# Shaping a two-helix binder for a Corynebacterium PRD protein

The target, a PRD domain-containing protein from Corynebacterium: MMDALLTELNRSDLAVVDAPALTHQLQTLPQKRRPAAPVRDVSSWFPTEYRVAQRLIAHHLRNADPNLVALHLVAASVVGGTVADAHLMAAELDHITRLLPVQMGMKFLTHVRLFLTRVLGGQQLDTGLSTVRASLVTNHPEAMQVGRNIAHLVADDLGVDITEDEETFLALHAARLLDH

The starting minibinder, 69 residues long: SRAGREALKEALIKALKKELNEAILKELKKAEKRLEKGEDSSKVWNDFFEAVDDLFDDFDRRTAEIYRL

Folding the sequences together gives this model.
Amino acid sequence: MMDALLTELNRSDLAVVDAPALTHQLQTLPQKRRPAAPVRDVSSWFPTEYRVAQRLIAHHLRNADPNLVALHLVAASVVGGTVADAHLMAAELDHITRLLPVQMGMKFLTHVRLFLTRVLGGQQLDTGLSTVRASLVTNHPEAMQVGRNIAHLVADDLGVDITEDEETFLALHAARLLDH
Amino acid sequence: SRAGREALKEALIKALKKELNEAILKELKKAEKRLEKGEDSSKVWNDFFEAVDDLFDDFDRRTAEIYRL
């Protein structure tokens, strides 16, 4: 089971924090209940994880719900993550999409997901890039504002502080999105 | 041990985060030098943002490799 999981994760370039724990969780799925909180569409927000879930079910986890398998795959990218974190991530992606002045491209969406993964796992960037931040404020103020707006939304929704480094990295990716 | 492996992964990820921050700062200094030399501002900043996007792609790839250890 774990070798098949690692093969599919590598095939799809997915990172998980603890593959043995994920393997155990997937093998015990019939004992888990569906999450109470709604997710818009698991395959819409997490298409890669959904595709991996379908492949795992086809050969190894017959009769498993592909939505639930995909949510466990998403949760496994978060340090200490649970399916509740995957639901929070989907809700935040929906909110961020509604906030943005332009349509999110796949590259920007990927970086936002990685940001949320770090936030939910307590792994925020925190090494100090005040010089880069100051340059963005001067040279790309719209991108800096996008980064701040995303960070403030997530902070309000999740009740956590977002570091200035995370704001700065969001702004760097927003600059590429806005300059396209 | 599992606890030892997880501590190593965390240390490696922390080192990658520091490396990423340093690389971005280096790219900023390069952009500033180009501006001081009178290069076109729009081109200099576009090259900077492109370089940073590449650094982040590399960071994400290397992070994924570490988590698979």
């Amino acid at each position: 089971m774990m070798d098949a999981l690692l093969t599919e994760l590598n095939r799809s370039d997915l990172a998980v924090v603890d593959a043995p724990a994920l393997t155990h969780q997937l093998q015990t799925l019939p004992q888990k209940r569906r999450p109470a909180a709604p997710v818009r569409d698991v395959s819409s927000w997490f298409p890669t994880e959904y595709r991996v879930a379908q492949r795992l079910i086809a050969h190894h986890l017959r009769n498993a719900d592909p939505n639930l398998v995909a949510l466990h795959l998403v949760a496994a990218s978060v340090v200490g993550g649970t399916v509740a974190d995957a639901h929070l991530m989907a809700a935040e992606l929906d909110h961020i999409t509604r906030l943005l002045p332009v349509q999110m491209g796949m590259k920007f969406l990927t970086h936002v997901r990685l940001f949320l993964t770090r936030v939910l796992g307590g792994q925020q960037l925190d090494t100090g890039l005040s010089t880069v931040r100051a340059s963005l404020v001067t040279n790309h103020p719209e991108a800096m504002q996008v980064g701040r707006n995303i960070a403030h939304l997530v902070a309000d929704d999740l009740g956590v502080d977002i570091t200035e480094d995370e704001e700065t990295f969001l702004a760097l990716h927003a600059a590429r999105l806005l300059d396209h | 041990s599992r606890a030892g492996r997880e501590a190593l992964k965390e240390a490696l990820i922390k080192a990658l985060k520091k490396e990423l921050n340093e690389a971005i700062l280096k790219e900023l200094k390069k952009a500033e030098k180009r501006l001081e030399k009178g290069e076109d501002s729009s081109k200099v900043w576009n090259d900077f943002f492109e370089a940073v996007d590449d650094l982040f792609d590399d960071f994400d790839r290397r992070t994924a490799e570490i988590y698979r250890l």

The target site combines a hydrophobic stretch, including Leu129, Val132, Phe169 and Leu172, with a basic, polar patch formed by Lys107, His111, Arg118, His173 and Arg176. All structures and outcomes here are computed predictions, not measurements. Each design mutates the running best, initially the starting binder, and is compared with it.

## The face of helix 2

Problem: Binder Glu50 grazes target Arg176, Asp53 meets target Lys107 and Arg176, and Phe56 rests on target Phe169 and His173. What do E50A, D53N and F56Y do?

Solution: The design is inferior by the score and has no reliable pose. Removing acids beside a basic patch may be responsible.

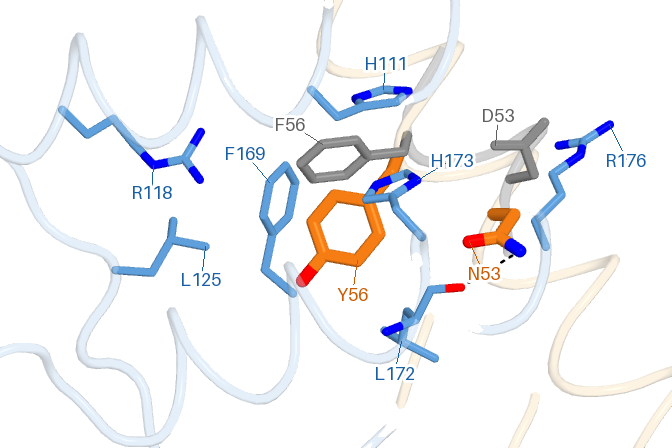
F56Y and D53N near target Phe169, His173 and Arg176, with old side chains gray, new ones orange and target residues blue. Only one of the repeated predictions is pictured each time, with dashes for its possible hydrogen bonds; only those that persist from model to model count as bonds in the text.

Problem: Binder Asp57 pairs with target Lys107, while Tyr67 lies against target Ala15, Val16 and Val17. How do D57Q and Y67H fare?

Solution: The modelled interaction gets weaker. The binder cannot be placed confidently, leaving the cause unclear.

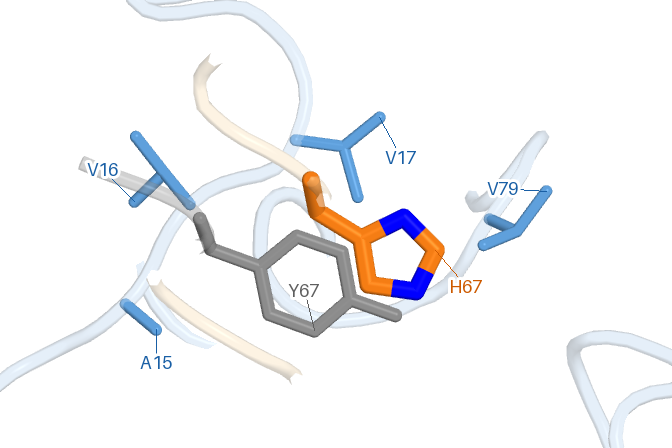
Y67H beside target Ala15, Val16, Val17 and Val79.

Problem: Binder Ser41 has no steady partner, and Val52 touches target Leu172. What follows from S41K and V52A?

Solution: Superior by the score, this becomes the running best. Lys41 brushes target Asn139 and Ala52 still touches target Leu172, which hardly explains the gain.

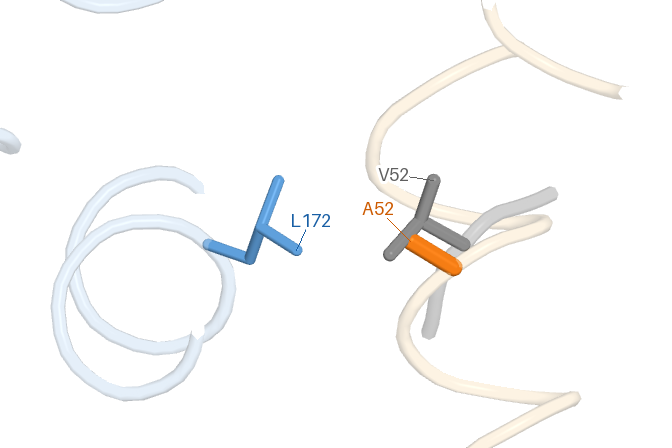
V52A against target Leu172.

## Across both helices

Problem: Binder Asn21 touches target Thr127 and Leu129, Leu28 meets target Thr131, Val132 and Ser135, and Phe56 contacts target Leu125, Phe169 and His173. What about N21G, L28F and F56E?

Solution: The modelled interaction gets stronger, and all three carry forward. Gly21 makes little contact, Phe28 covers target Val132 and Ser135, and Glu56 forms a salt bridge with target Arg118 and a hydrogen bond to His173. An acid plausibly suits this patch, though its effect is not isolated.

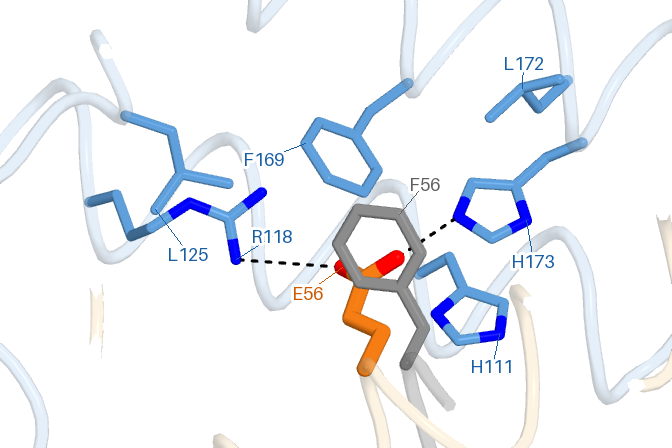
F56E among target His111, Arg118, Phe169 and His173.

Problem: Binder Gly21 skims target Thr127 and Leu129, Lys41 skims target Asn139, and Asp53 engages target Lys107, His111, His173 and Arg176. What happens with G21R, K41R and D53K?

Solution: The result is far inferior by the score, without a dependable pose. Repulsion between binder Lys53 and the basic patch is one likely cause.

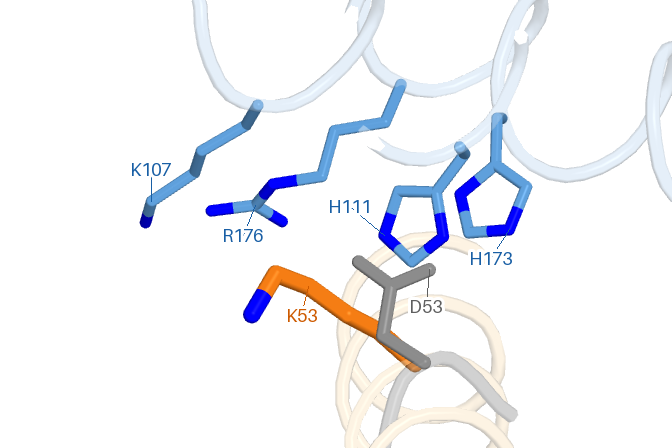
D53K near target Lys107, His111, His173 and Arg176.

Problem: Binder Leu20 rests on target Phe169, and Glu56 engages target His111, Arg118 and His173. How do L20M and E56T compare?

Solution: The modelled interaction weakens. Met20 finds no steady partner, while Thr56 touches both target histidines but loses the salt bridge and hydrogen bond. Either mutation could matter.

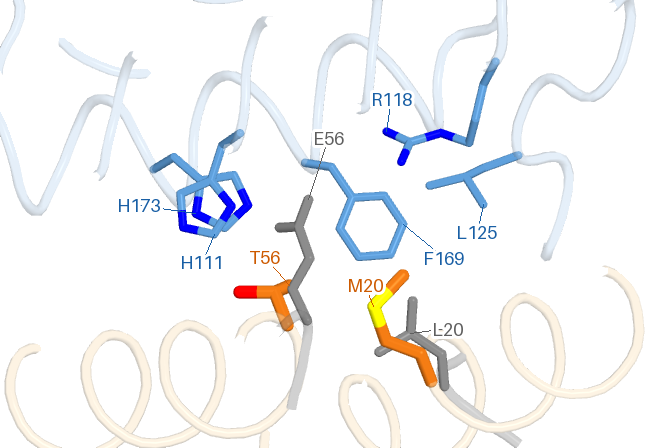
E56T and L20M near target Arg118, Phe169 and His173.

Problem: At the edges, binder Arg2 grazes target Asp18, and Asn46 grazes target Asp179 and His180. What do R2L and N46D bring?

Solution: By the score, the design is inferior. Leu2 has no lasting contact, and Asp46 only brushes target His180. Making the binder more negative near target acids may be unfavorable.

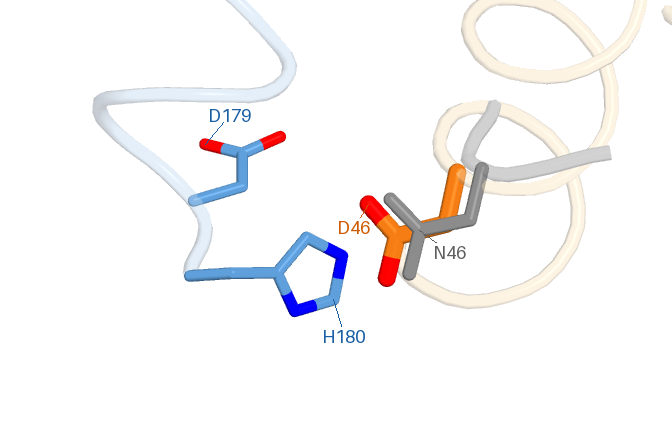
N46D beside target Asp179 and His180.

## The basic patch and the helix 2 tip

Problem: Binder Asp53 touches target Lys107, hydrogen-bonds to His111 and His173, and pairs with Arg176. What does D53E do alone?

Solution: The modelled interaction strengthens, and the mutation stays. Glu53 keeps the links to target Lys107, His111 and Arg176 and now lies against both histidines. Its extra methylene probably improves the fit while preserving the charge.

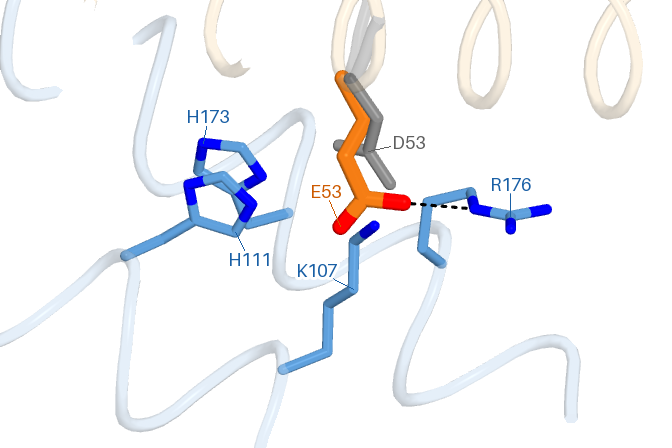
D53E among target Lys107, His111, His173 and Arg176.

Problem: Binder Tyr67 now leans on target Val17. How does Y67N fare?

Solution: It is inferior by the score. Asn67 touches target Val16 instead, while binder Phe59 loses target Leu125 and binder Asp60 loses its salt bridge to target Arg118. Removing the ring may shift how the helix sits.

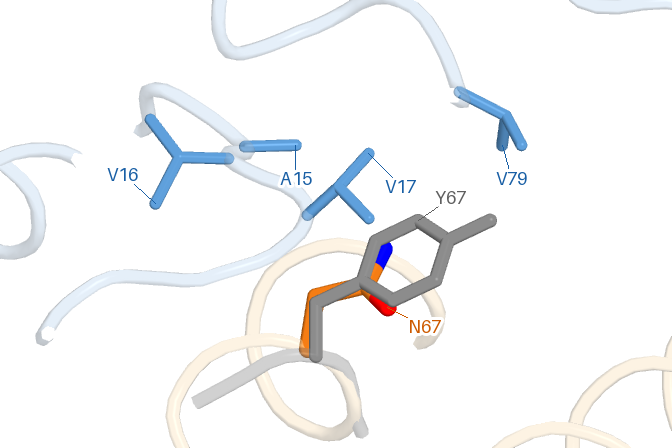
Y67N near target Ala15, Val16, Val17 and Val79.

## The hydrophobic stretch and its borders

Problem: Binder Ile24 contacts target Leu129 and Phe169, and Phe59 contacts target Leu125. What comes of I24V and F59Y?

Solution: The pair is superior by the score and joins the running best. Both keep their partners, binder Leu20 reaches target Leu125, and binder Glu53 gains a hydrogen bond to target His173. A subtle reseating may account for this.

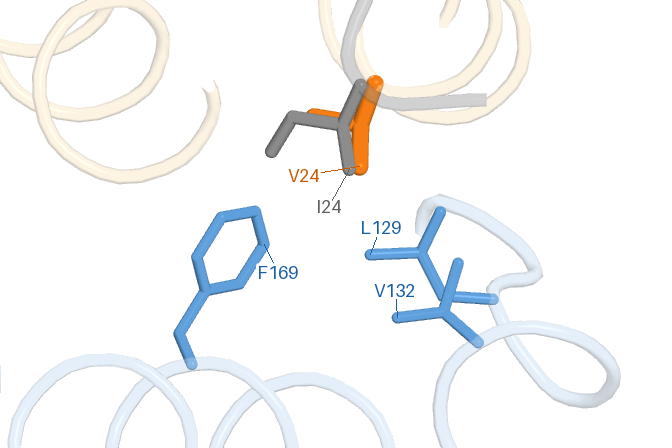
I24V beside target Leu129, Val132 and Phe169.

Problem: Binder Phe28 covers target Val132 and Ser135, Trp45 meets target Asn139, Glu50 meets target Arg176, and Arg61 lacks a steady partner. What about F28S, W45Q, E50Y and R61V?

Solution: The modelled interaction gets weaker. Tyr50 retains target Arg176 and Val61 stays free, but Ser28 and Gln45 only skim the surface. Lost aromatic packing is a plausible cause.

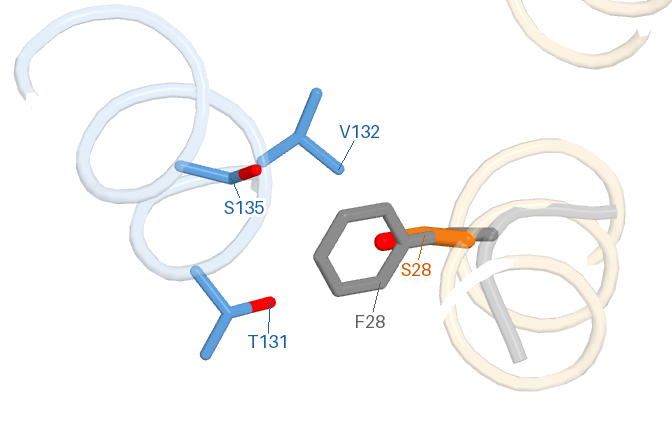
F28S near target Thr131, Val132 and Ser135.

Problem: Binder Leu25 touches target Leu129, and Glu53 bridges target Lys107 and Arg176 beside the histidines. What do L25Y and E53P do?

Solution: The design is far inferior by the score. Tyr25 moves to target Thr131, and Pro53 holds no steady contact. Proline removes the charge and probably distorts helix 2.

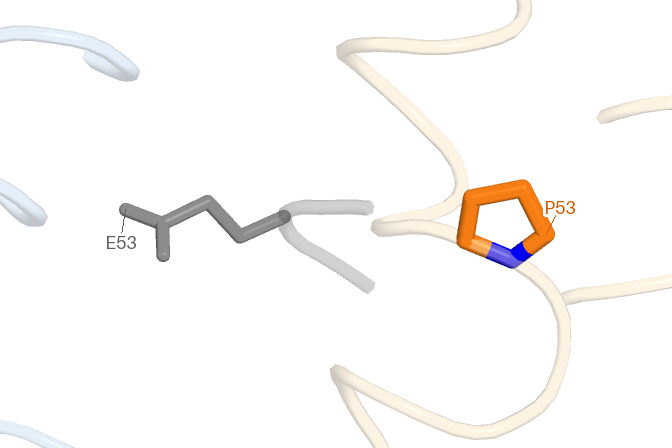
E53P, with the old binder laid onto the new pose.

Problem: Binder Ala11 has no steady partner, Lys17 hydrogen-bonds to the target Gln124 backbone, Leu25 touches target Leu129, and Tyr67 meets target Val17 and Val79. How do A11I, K17N, L25I and Y67N fare?

Solution: The modelled interaction gets stronger, so all four are kept. Ile11 stays free, and Ile25 retains its partner. Asn17 bonds to the target Asp126 backbone and touches Thr127, while Asn67 touches target Val79 and bonds to Gln123. Since Y67N alone is unfavorable in the earlier design, its surroundings may matter, or the other mutations may outweigh it.

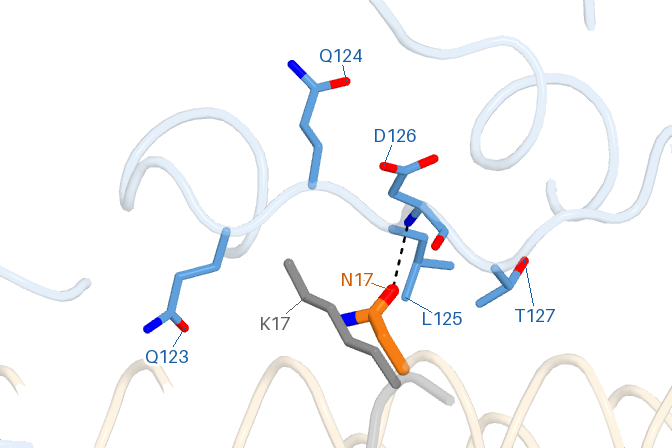
K17N along the target loop from Gln123 to Thr127.

Problem: Binder Val24 sits against target Leu129 and Phe169, and Glu50 against target Arg176. What follows from V24N and E50D?

Solution: The modelled interaction becomes much weaker. Asp50 gains a salt bridge to target Arg176, but binder Asn24 and Ile25 both lose target Leu129. The cost probably comes from putting a polar amide among hydrophobic side chains.

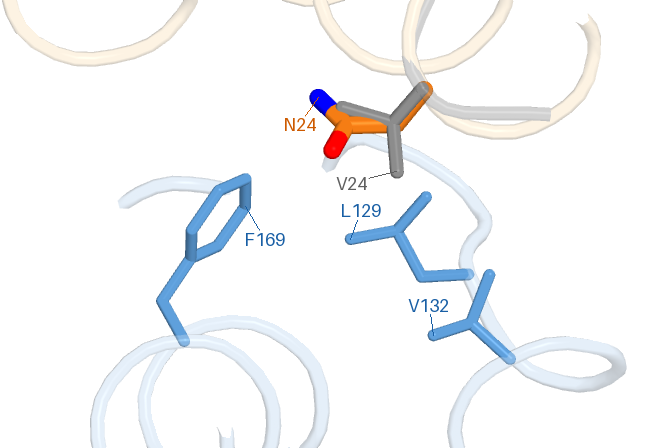
V24N beside target Leu129, Val132 and Phe169.

## Helix 2 from middle to tip

Problem: Binder Phe49 nestles among target Leu136, His140, Leu172, Ala175 and Arg176. Binder Glu56 and Asp60 pair with target Arg118, and Ala64 grazes target Ala15. What happens with F49N, E56V, D60Y and A64I?

Solution: By the score, this is far inferior. Asn49 keeps only target Arg176, and both salt bridges vanish. Tyr60 reaches target Ser77 and Thr117, and Ile64 meets target Ala15 and Val17, apparently too little to compensate.

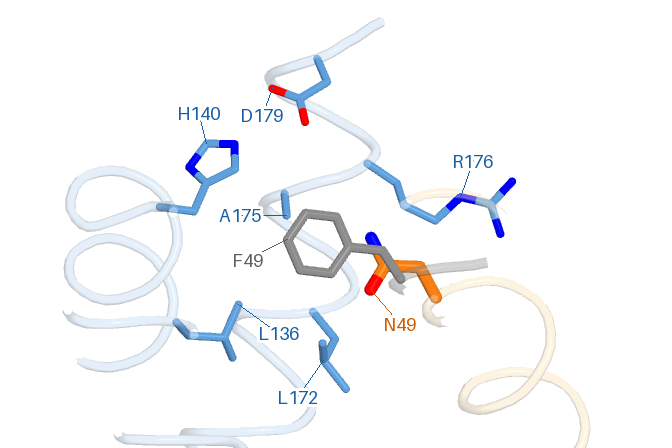
F49N among target Leu136, His140, Leu172, Ala175 and Arg176.

Problem: Binder Asn67 touches target Val79 and hydrogen-bonds to Gln123. What does N67D change?

Solution: The design is about level by the score, and the running best stands. Asp67 keeps target Val79 without the hydrogen bond, suggesting that bond contributes little.

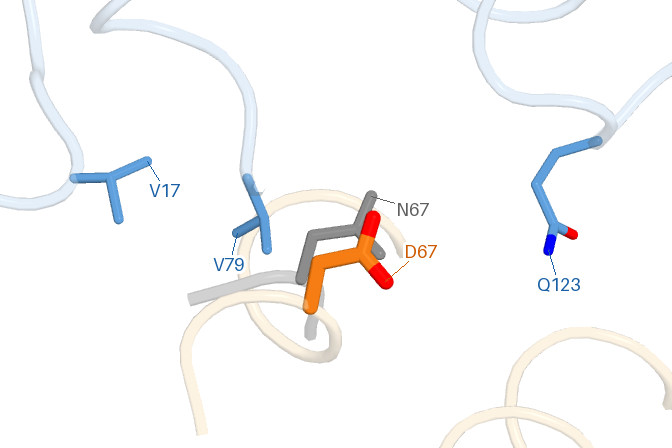
N67D near target Val17, Val79 and Gln123.

## The whole interface

The overall best design: SRAGREALKEILIKALNKELGEAVIKEFKKAEKRLEKGEDKSKVWNDFFEAAEDLEDDYDRRTAEINRL

It carries A11I, K17N, N21G, I24V, L25I, L28F, S41K, V52A, D53E, F56E, F59Y and Y67N. It is far superior to the start by the score, and its interface is predicted with confidence.

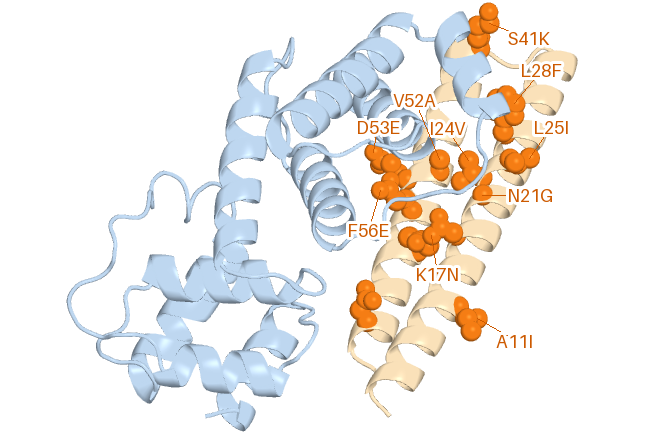
The final complex, with the target pale blue, the binder pale orange and mutated side chains as orange spheres.

The predictions favor acids along binder helix 2: Glu53 between target Lys107 and Arg176, and Glu56 and Asp60 at target Arg118. Glutamate at 53 has the cleanest support, because it is tested alone.

They also favor hydrophobic binder residues alongside: Leu20, Val24 and Ile25 around target Leu129 and Phe169, Phe28 on target Val132, Tyr59 on target Leu125, and Phe49 between target Leu136 and Leu172. Binder position 67 appears to depend on context.

The changes to avoid, inferred from grouped mutations, are lysine or proline at binder position 53, small polar side chains at 24, 28 or 49, and removal of the acids facing the target's basic patch.